# Nanobody recognition of a cucurbit RING-type E3 ubiquitin transferase

The target is a RING-type E3 ubiquitin transferase from the Cucurbitaceae, the gourd family, and the sequence used may represent only part of the protein. The site of interest is a cysteine-rich region near its N-terminus, made up of loops and adjoining helices. The binder is a nanobody (VHH) of 114 residues.

Target sequence: MADSRASDGERGKRSPVSGRGKTEAMNVIFSDPQLLDCYICCEPLSAPVFQCENGHIACSSCCTKVQNKCPSCSLSIGYIRCRAIEKVLESIKIPCHNSIYGCKMTMTLNERNDHGSLCTYEPCSCPVSDCLFVGSSEKLCSHFSKKHKNSAKSFSYNSRFTLCLNSGDSYRILQAEKDGALFFLSFTFEIFGNAVTVSRIGPSSSEKKFCYEIKAKTQGSILCLQSIAKEIQGRVEVPPSNRSLLIPNEFFGSSAQTILEFRIWPSY

Starting nanobody: QVQLVESGGGLVQAGGSLRLSCAASGSLSNVERVGWYRQAPGKQRELVAAIRRRGKIFYADSVKGRFTLSRDNAKNTVYLQMNSLKPEDTAVYYCNVLKDDFYWGQGTQVTVSS

Computed backbone of the complex, before any changes:
């Protein structure tokens, strides 16, 4: 054991040295979420921050807009800078908006808006009718496998599979066996046929892209579409028309059915 | 310039309701913030409720659950529905708009009697 010079009631206290030191940040809770907002425009503050003698705080542009008169007390505002609040703003990190879905990122108030549209924990809704589940893509895949396993056609990437579609169908749910990724097959009635599109259910910022191919055959004719699955965050009612295969009514025959061949694969 | 005209103030018994209206001379679709302040006798003016550009609504703690702010962009009008009124709500109510400048109405008196 180290040095007998230290007493049992007090360990030698060493300041952390630079490098892989521990962070001693303090966690705080703001009971008033508007505490750090401009009093005039109600938007989050950023430096420079100004105050009146009664402590109402505002951003520079709003001070100009009120002609340097506080809206509440009519005292001057825009001349006394509130450096203490500015220092607080510089040191506060807050969780991502999607922290309840698993995002561990913390950031300044200004960075939070920029992160929101890029977050890989963007919530996704379960595509099954009447299901209210919302969560990250990973949690959605787990939910679906537990609660809705029989509601999807399982498939393997890069292997062809077929579906028999009725002319009145509106959608199918597909699930990859390898990673549980969910795909949404949209089936939309058009005047001259039915439009078919494949979408992947996942965050908008996903780096992993998926290609797909749809083939429809009838006597002597083949229709084929190869495209990239668009990312969607849940069930859609109106699919994008510029990424669809239009299957003419003749392909459904007297039975009002057609067989489509699919292939889905990751694109790097 | 934006001109603001308030209406709908008056005398009402405690527990009653009033609906204030604020008609704007210009479009409200591009404003940074629109809302209501009030000033009771002998007190400072206070922010009561406001709608921000993206539609999020602020309410002062003293009016939460009782007042509802809304707007009709087609009519360039902002409404403050005031329910369950208390004598403490007695004040002159001022419509305001933050756009290229900070604009005020002339105010409308609300008096709540017990």
């Amino acid at each position: 054991m180290a040095d007998s010079r230290a007493s049992d009631g007090e360990r030698g206290k060493r300041s952390p040295v630079s490098g892989r030191g521990k962070t001693e940040a303090m966690n705080v809770i703001f009971s008033d979420p508007q505490l750090l907002d401009c009093y005039i425009c109600c938007e989050p503050l950023s430096a420079p921050v100004f105050q009146c003698e009664n402590g109402h705080i505002a951003c520079s542009s709003c001070c100009t807009k009120v002609q340097n008169k506080c809206p509440s007390c009519s005292l001057s505002i825009g001349y006394i800078r509130c450096r203490a609040i500015e220092k607080v703003l510089e040191s506060i990190k807050i969780p991502c908006h999607n922290s309840i879905y698993g995002c561990k990122m913390t950031m300044t108030l200004n960075e939070r808006n920029d992160h929101g549209s890029l977050c890989t924990y963007e919530p996704c809704s379960c595509p099954v009718s009447d299901c209210l589940f919302v969560g990250s893509s990973e949690k959605l895949c787990s939910h679906f496998s537990k609660k809705h396993k029989n509601s999807a056609k399982s498939f393997s990437y890069n292997s062809r599979f077929t579906l028999c579609l009725n002319s009145g169908d509106s959608y199918r749910i597909l699930q990859a066996e390898k990673d549980g990724a969910l795909f949404f097959l949209s089936f939309t009635f058009e005047i001259f046929g039915n439009a078919v599109t494949v979408s992947r259910i996942g965050p908008s910022s996903s780096e992993k892209k998926f290609c797909y191919e749809i083939k429809a055959k009838t006597q002597g004719s083949i229709l084929c579409l190869q495209s990239i699955a668009k990312e969607i965050q849940g069930r859609v009612e109106v699919p994008p028309s510029n990424r669809s295969l239009l299957i003419p009514n003749e392909f459904f025959g007297s039975s009002a059915q057609t067989i489509l061949e699919f292939r889905i694969w990751p694109s790097y | 310039q934006v001109q603001l005209v308030e209406s709908g103030g008056g005398l009402v018994q405690a527990g009653g309701s009033l609906r204030l209206s604020c008609a704007a001379s210009g479009s409200l679709s591009n404003v940074e913030r629109v809302g209501w302040y009030r000033q009771a006798p002998g007190k400072q003016r206070e922010l009561v409720a406001a709608i921000r550009r993206r539609g999020k609504i602020f309410y002062a703690d003293s009016v939460k659950g009782r007042f509802t702010l809304s707007r009709d962009n087609a009519k360039n009008t902002v409404y403050l529905q005031m329910n369950s009124l208390k004598p403490e709500d007695t004040a002159v109510y001022y419509c305001n708009v933050l756009k290229d400048d900070f604009y005020w109405g002339q105010g409308t008196q609300v008096t709540v009697s017990s």

Residues are numbered sequentially along each chain, not by an antibody scheme. All structures and binding effects described here are computed predictions, and none has been measured. In each round, a script makes substitutions in the incumbent, the best design so far, and the variant is compared with it. The first incumbent is the starting nanobody, for which no binding mode can be predicted reliably.

## Round 1: Arg52Tyr, Leu98Thr and Asp101Ser

Following Arg52Tyr in CDR2, with Leu98Thr and Asp101Ser in CDR3, the target is predicted to be bound less well than by the incumbent. The variant trades a positive charge for an aromatic ring and places small hydroxyl-bearing side chains in CDR3. Neither design settles on the target, so contacts cannot explain the loss. The starting nanobody is retained.

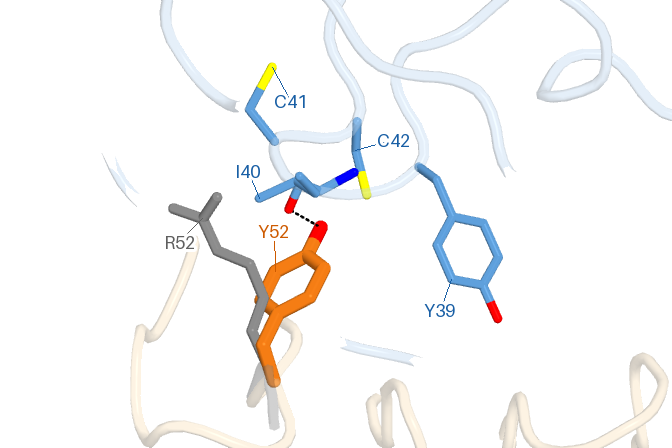
Arg52Tyr near target Tyr39, Ile40, Cys41 and Cys42, with the old binder laid onto the new pose and, as in every close-up, the old side chain gray, the new one orange and target residues blue. In every panel, a dashed line is a polar contact in that particular model; the discussion ignores those that don't recur across predictions.

## Round 2: Leu98Lys

The model indicates that Leu98Lys weakens the interface. A branched hydrophobic side chain in CDR3 gives way to a flexible, charged one. Burying such a charge would be costly, but with both placements uncertain this remains conjecture. Leu98 stays.

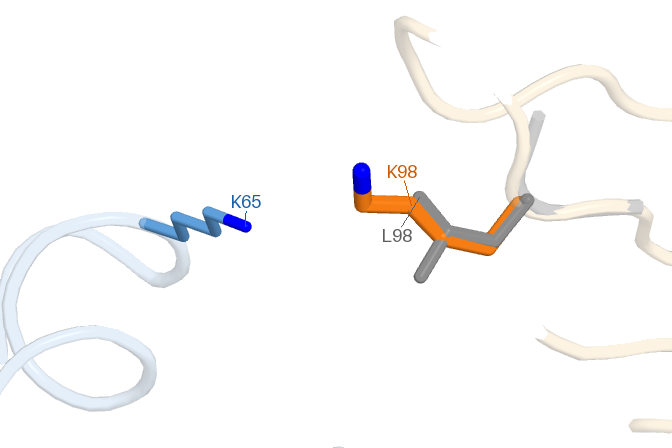
Leu98Lys and target Lys65, with the old binder laid onto the new pose.

## Round 3: Arg52His, Asp100Ile and Asp101Pro

Together, Arg52His, Asp100Ile and Asp101Pro likely make the nanobody a looser binder than the incumbent. They put an imidazole in CDR2, remove neighbouring negative charges from CDR3 and constrain its backbone with proline. No dependable binding mode emerges to show which matters, and none is kept.

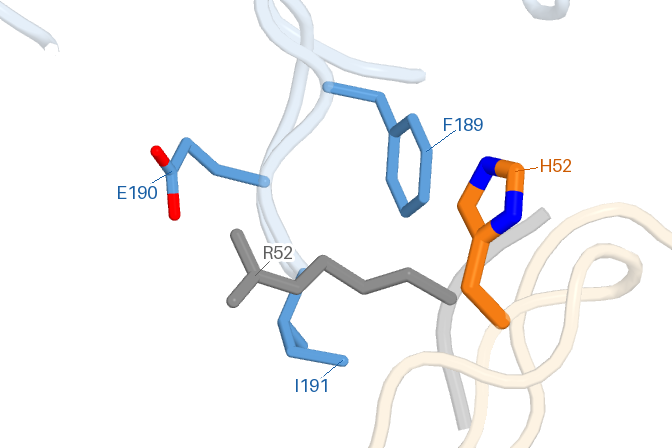
Arg52His with target Phe189, Glu190 and Ile191, the old binder being laid onto the new pose.

## Round 4: Lys56Arg

Assuming the binder acquires Lys56Arg, the complex is expected to be about as stable as before. This CDR2 substitution preserves the positive charge, and the arginine makes no persistent contact with the target, which is consistent with so little change. The incumbent keeps Lys56.

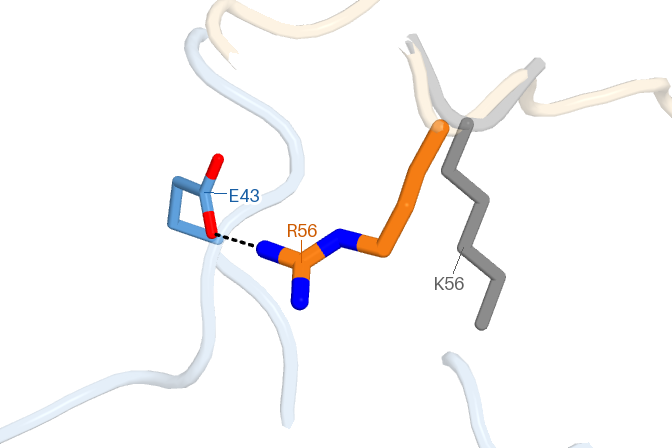
Lys56Arg shown with target Glu43.

## Round 5: Arg52Phe

For Arg52Phe, the computed verdict is a loss. The binder's placement is unresolved before and after, so there is no contact to blame. Tyrosine, histidine and phenylalanine at binder position 52 have now all appeared in poorer variants, although only phenylalanine has been tested alone. Arg52 is retained.

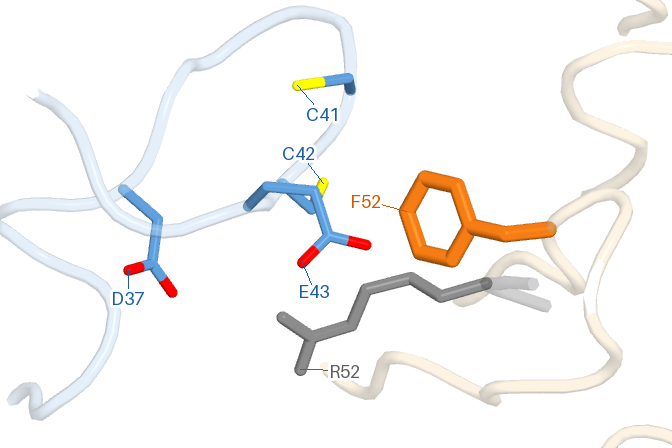
Arg52Phe with target Asp37, Cys41, Cys42 and Glu43.

## Round 6: Arg33Lys

Following Arg33Lys in CDR1, the target is predicted to be bound better than by the incumbent. A defined binding mode now appears, in which Lys33 donates a hydrogen bond to the backbone of target Ile40 and lies against Ile40 and Cys41. Lysine plausibly suits this loop because its methylene groups can cover nonpolar surface while its amine reaches a carbonyl oxygen. Why arginine fares less well is unclear, since the starting design offers no reliable contacts for comparison. The Lys33 variant becomes the incumbent.

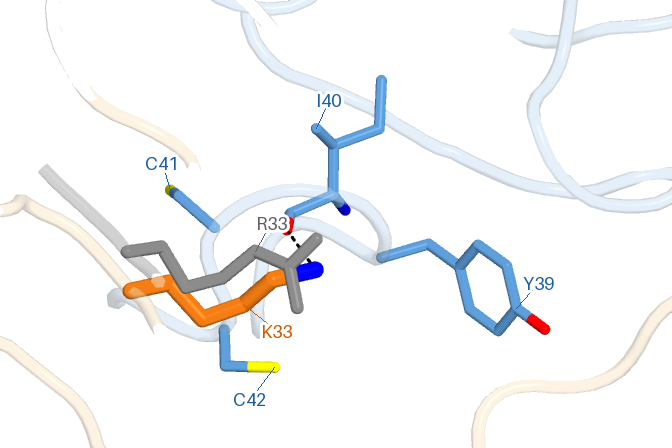
Arg33Lys beside target Tyr39, Ile40, Cys41 and Cys42.

## Round 7: Glu32Arg, Phe58Tyr and Phe102Arg

The model finds that Glu32Arg, Phe58Tyr and Phe102Arg together greatly weaken the interface. In the incumbent, Glu32 of CDR1 forms a salt bridge with target Lys65, Phe58 of CDR2 rests against target Gln34 and Cys42, and Phe102 of CDR3 covers target Ile40, Val66 and Pro71. The variant has no well-defined placement.

Reversing the charge opposite Lys65 and bringing a charge onto a hydrophobic patch are both plausible causes, and the added hydroxyl at position 58 is a milder change. Their effects cannot be separated here, and all are discarded.

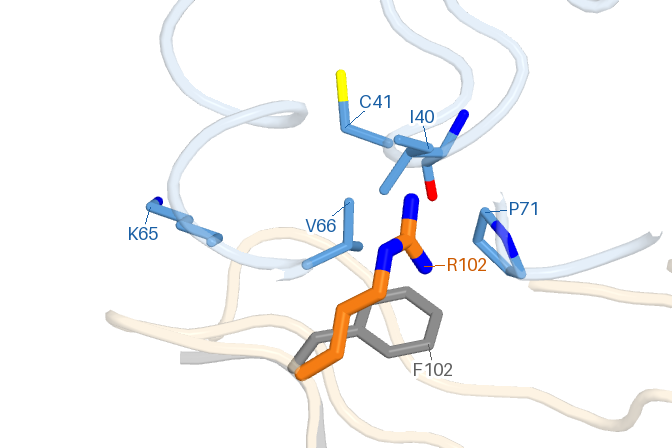
Phe102Arg with target Ile40, Cys41, Lys65, Val66 and Pro71, the variant being laid onto the earlier design's pose.

## Round 8: Glu32Asp, Asp101Thr and Phe102Met

Glu32Asp, Asp101Thr and Phe102Met likely make the nanobody a tighter binder. The shorter acid at binder position 32 preserves the salt bridge with target Lys65. Asp101 only grazes that lysine, whereas Thr101 hydrogen-bonds to its backbone. Met102 gives up phenylalanine's contact with target Ile40 but still covers Val66 and Pro71.

The new hydrogen bond is an attractive explanation, and flexible methionine may also adapt well to the nonpolar patch, but no variant isolates either effect. All three substitutions pass into the new incumbent.

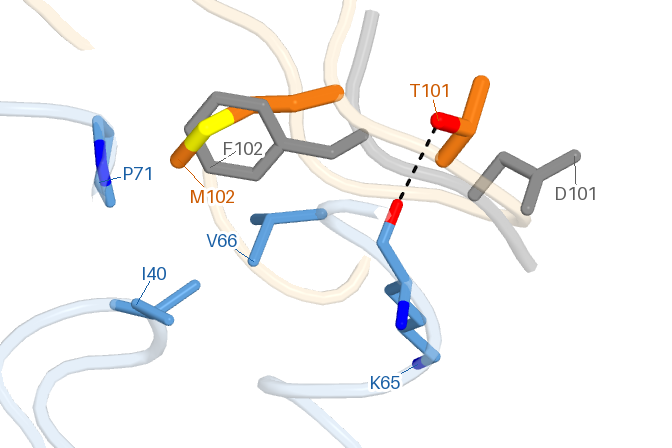
Phe102Met and Asp101Thr with target Ile40, Lys65, Val66 and Pro71.

## Round 9: Lys33Arg, Arg54Ala and Phe58Trp

If the binder acquires Lys33Arg, Arg54Ala and Phe58Trp, the complex is predicted to remain about as stable. Arg33 reproduces the lysine's backbone hydrogen bond and its contacts with target Ile40 and Cys41. In CDR2, Ala54 is as marginal to target Glu43 as Arg54, and Trp58 meets the same Gln34 and Cys42 as phenylalanine. Elsewhere, binder Lys64 gains a salt bridge with the target's Asp32.

Arginine can therefore serve at position 33 in this background, although opposing effects among the substitutions could be cancelling. The incumbent is unchanged.

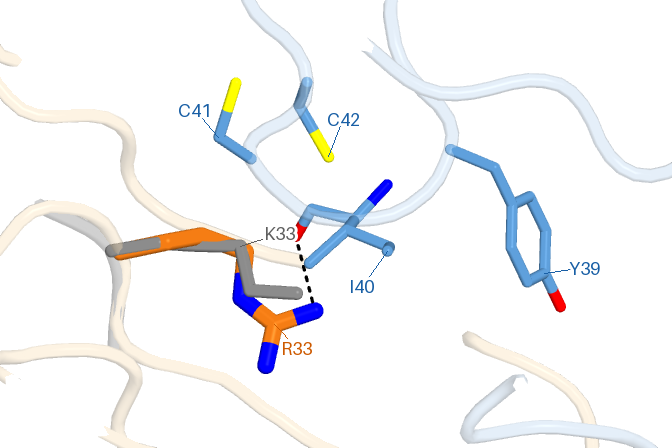
Lys33Arg next to target Tyr39, Ile40, Cys41 and Cys42.

## Round 10: Arg52Phe

With Arg52Phe made in the present incumbent, the predicted verdict is a loss. Arg52 hydrogen-bonds to the backbone of target Cys42 and lies along Cys42 and Glu43. Phenylalanine cannot donate that bond and sits against Cys41 and Cys42 instead, and the whole binder shifts.

In the new position, binder Lys56 gains a salt bridge with target Asp37 and contact with Cys42, and Met102 forms a main-chain hydrogen bond with target Lys65. However, binder Lys33 loses its packing against Ile40 and Cys41, and Phe58 leaves Gln34. A rigid ring seems to fit this polar spot poorly, in keeping with the earlier variants at position 52. The substitution is rejected.

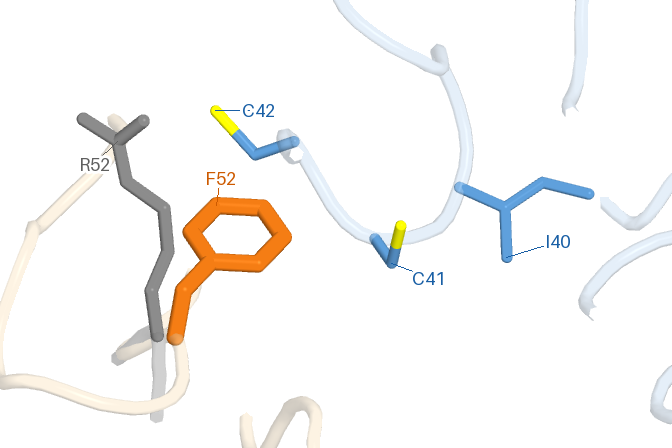
Arg52Phe with target Ile40, Cys41 and Cys42, the old binder being laid onto the new pose.

## Round 11: Leu98Pro and Thr101Pro

Following Leu98Pro and Thr101Pro, the target is predicted to be bound far less well. In the incumbent, Leu98 nestles among target Ile40, Cys41 and Lys65, and Thr101 hydrogen-bonds to the Lys65 backbone. With the prolines, no reliable binding mode remains. Proline has neither leucine's reach nor threonine's hydroxyl, and its restricted backbone may distort CDR3. Either substitution could be responsible, and neither is kept.

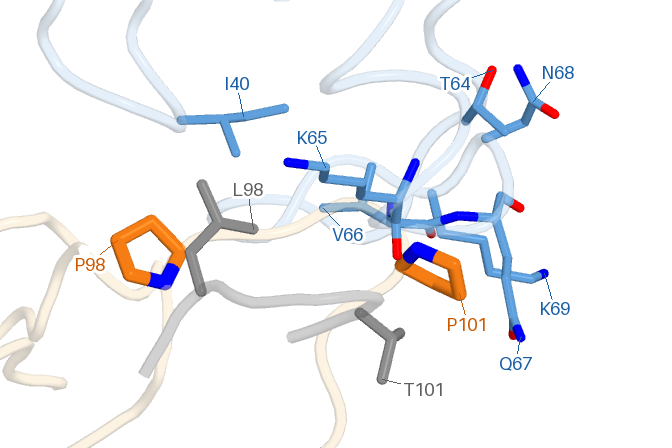
Leu98Pro and Thr101Pro with target Ile40 and the stretch from Thr64 to Lys69, the variant being laid onto the earlier design's pose.

## Round 12: Ala50Lys

According to the model, Ala50Lys in CDR2 weakens the interface. The alanine only brushes target Cys42, whereas lysine reaches Cys41 and Cys42 and hydrogen-bonds to the Ile40 backbone. Binder Arg53 also gains a main-chain hydrogen bond to target Glu43. Against this, binder Lys33 loses both its hydrogen bond and its packing with Ile40, and Arg52 no longer lies against Glu43.

The new lysine appears to compete with Lys33 for the same backbone, so its contacts come at the expense of existing ones. Ala50 stays.

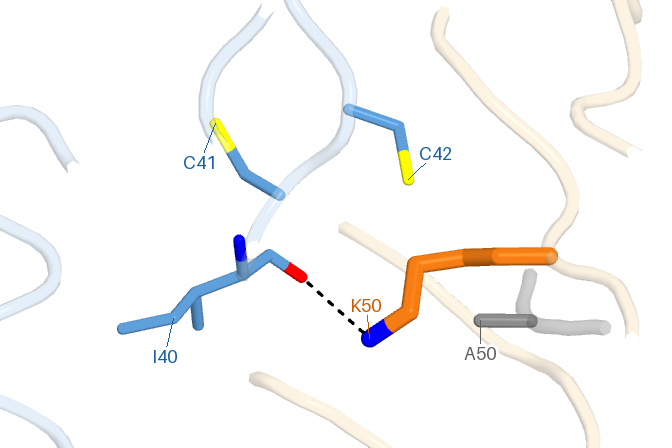
Ala50Lys facing target Ile40, Cys41 and Cys42.

## Round 13: Arg52Ser and Arg54Ser

Arg52Ser and Arg54Ser together likely make the nanobody a tighter binder. Ser52 gives up the arginine's hydrogen bond to the target Cys42 backbone, but stays against Cys42 and Glu43 and now hydrogen-bonds to Glu43. Ser54, replacing an arginine that scarcely reaches Glu43, bonds to it through both main chain and side chain. Binder Arg53 adds a main-chain hydrogen bond to the same glutamate, and Lys56 forms a salt bridge with target Asp37.

Arginine might seem the natural partner for an acid, yet neither arginine forms a salt bridge with Glu43. Short polar side chains probably let CDR2 close around the carboxylate and offer it hydroxyls and backbone amides. The credit belongs to the pair, and both enter the incumbent.

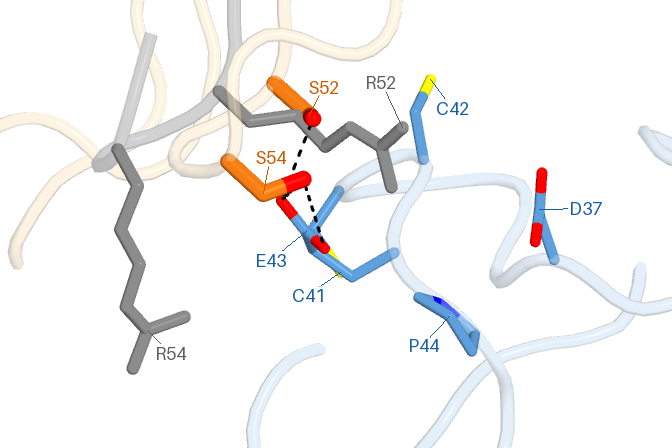
Arg52Ser and Arg54Ser with target Asp37, Cys41, Cys42, Glu43 and Pro44.

## Round 14: Lys99Asn

Should the binder acquire Lys99Asn in CDR3, the complex is expected to be about as stable as before. Both residues hydrogen-bond to target Lys65 through their own main chain, which probably explains why the side chain matters little. Lys99 is retained.

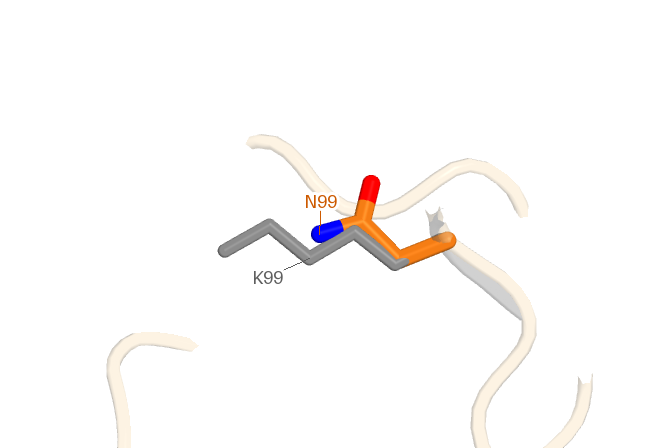
Lys99Asn, with no target residue close enough to be drawn.

## Round 15: Lys33Asp and Tyr59Ser

For Lys33Asp with Tyr59Ser, the computed verdict is a large loss. The incumbent's Lys33 grips target Ile40 and Cys41, while Tyr59 in CDR2 hydrogen-bonds through its main chain to target Gln34. The variant cannot be placed with any certainty.

Aspartate is the likelier cause, being short and unable to donate a hydrogen bond to a carbonyl, whereas serine could in principle keep a main-chain bond. Losing the tyrosine ring may nevertheless unsettle the binder itself. Both substitutions are dropped.

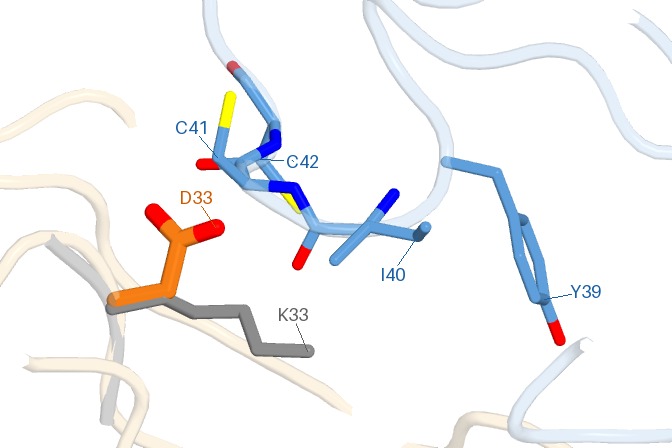
Lys33Asp with target Tyr39, Ile40, Cys41 and Cys42, the variant being laid onto the earlier design's pose.

## Round 16: Arg53Lys and Phe58Tyr

Following Arg53Lys and Phe58Tyr, the target is predicted to be bound about as well as by the incumbent. Lys53 keeps the main-chain hydrogen bond to target Glu43, and Tyr58 rests against Gln34 and Cys42 as phenylalanine does. This tolerance suggests that the large loss in round 7 stems from Glu32Arg, Phe102Arg or both. The incumbent stands.

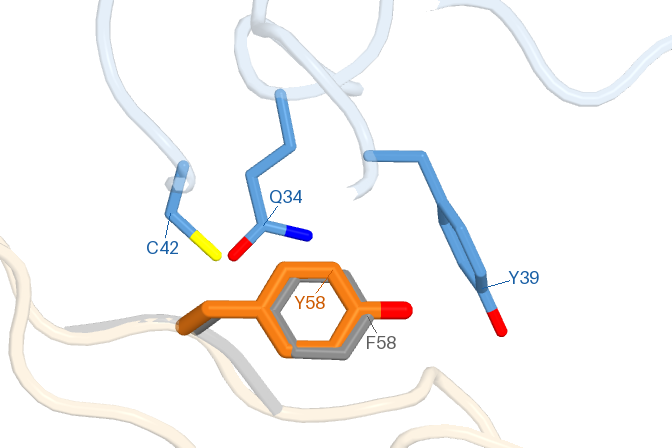
Phe58Tyr with target Gln34, Tyr39 and Cys42.

## Round 17: Ser52Asn

The model indicates that Ser52Asn leaves the strength of the interface essentially unchanged. Asparagine preserves serine's contacts with target Cys42 and Glu43, including the hydrogen bond to Glu43, and adds a bond to the Cys42 backbone. The contacts do not show why this brings no gain, but either compact polar residue seems acceptable. Ser52 is kept.

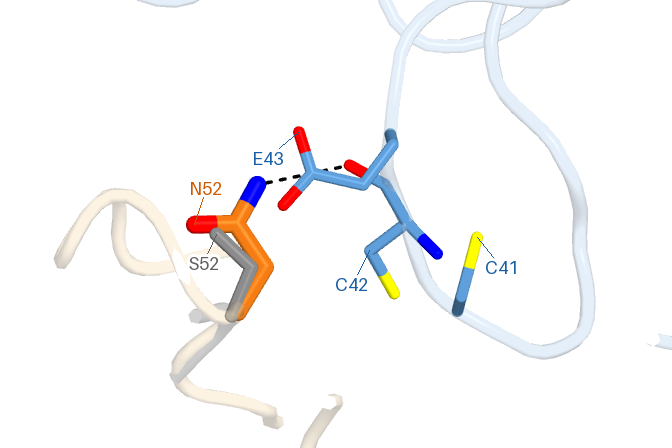
Ser52Asn with target Cys41, Cys42 and Glu43, the old binder being laid onto the new pose.

## The final design

The best design overall is that of round 13, which carries Glu32Asp, Arg33Lys, Arg52Ser, Arg54Ser, Asp101Thr and Phe102Met. It is predicted to bind far better than the starting nanobody, although its modelled interface is only moderately certain.

Final nanobody: QVQLVESGGGLVQAGGSLRLSCAASGSLSNVDKVGWYRQAPGKQRELVAAISRSGKIFYADSVKGRFTLSRDNAKNTVYLQMNSLKPEDTAVYYCNVLKDTMYWGQGTQVTVSS

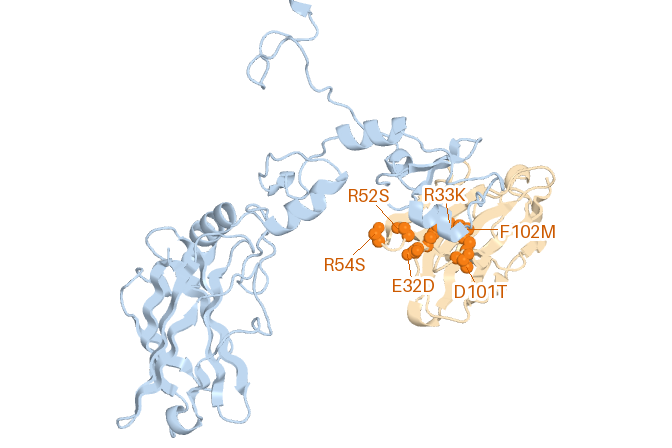
The whole final complex, with the target pale blue, the binder pale orange and side chains that differ from the start shown as orange spheres.

## What this target wants from a binder

At the target loop from Ile40 to Glu43, the predictions favor a long hydrogen-bond donor at binder position 33, with lysine preferred and arginine tolerated in one later combination. Position 50 is better left small. Around Glu43 they favor serine or asparagine at position 52, together with serine at 54. Lys56 pairs with target Asp37, and phenylalanine, tyrosine or tryptophan at position 58 can cover Gln34 and Cys42.

Around target Lys65, the favored designs have an acid at binder position 32, leucine at 98 and threonine at 101, with methionine at 102 covering Val66 and Pro71. Binder positions 53, 59 and 99 contribute through their main chains.

The framework also takes part, though it is never varied. Binder Tyr37 and Trp104 meet target Pro71, Gln44 meets Cys73, Arg45 meets Ser72, and Leu47 meets Tyr39. Binder Asp61 lies near the target's Asp32, a possible repulsion that remains untested.

The predictions disfavor aromatic rings at binder position 52 and lysine at 50 or 98. They also caution against charge reversal at 32 or 33, arginine at 102 and proline at 98 or 101, although these appear only in combination with other substitutions.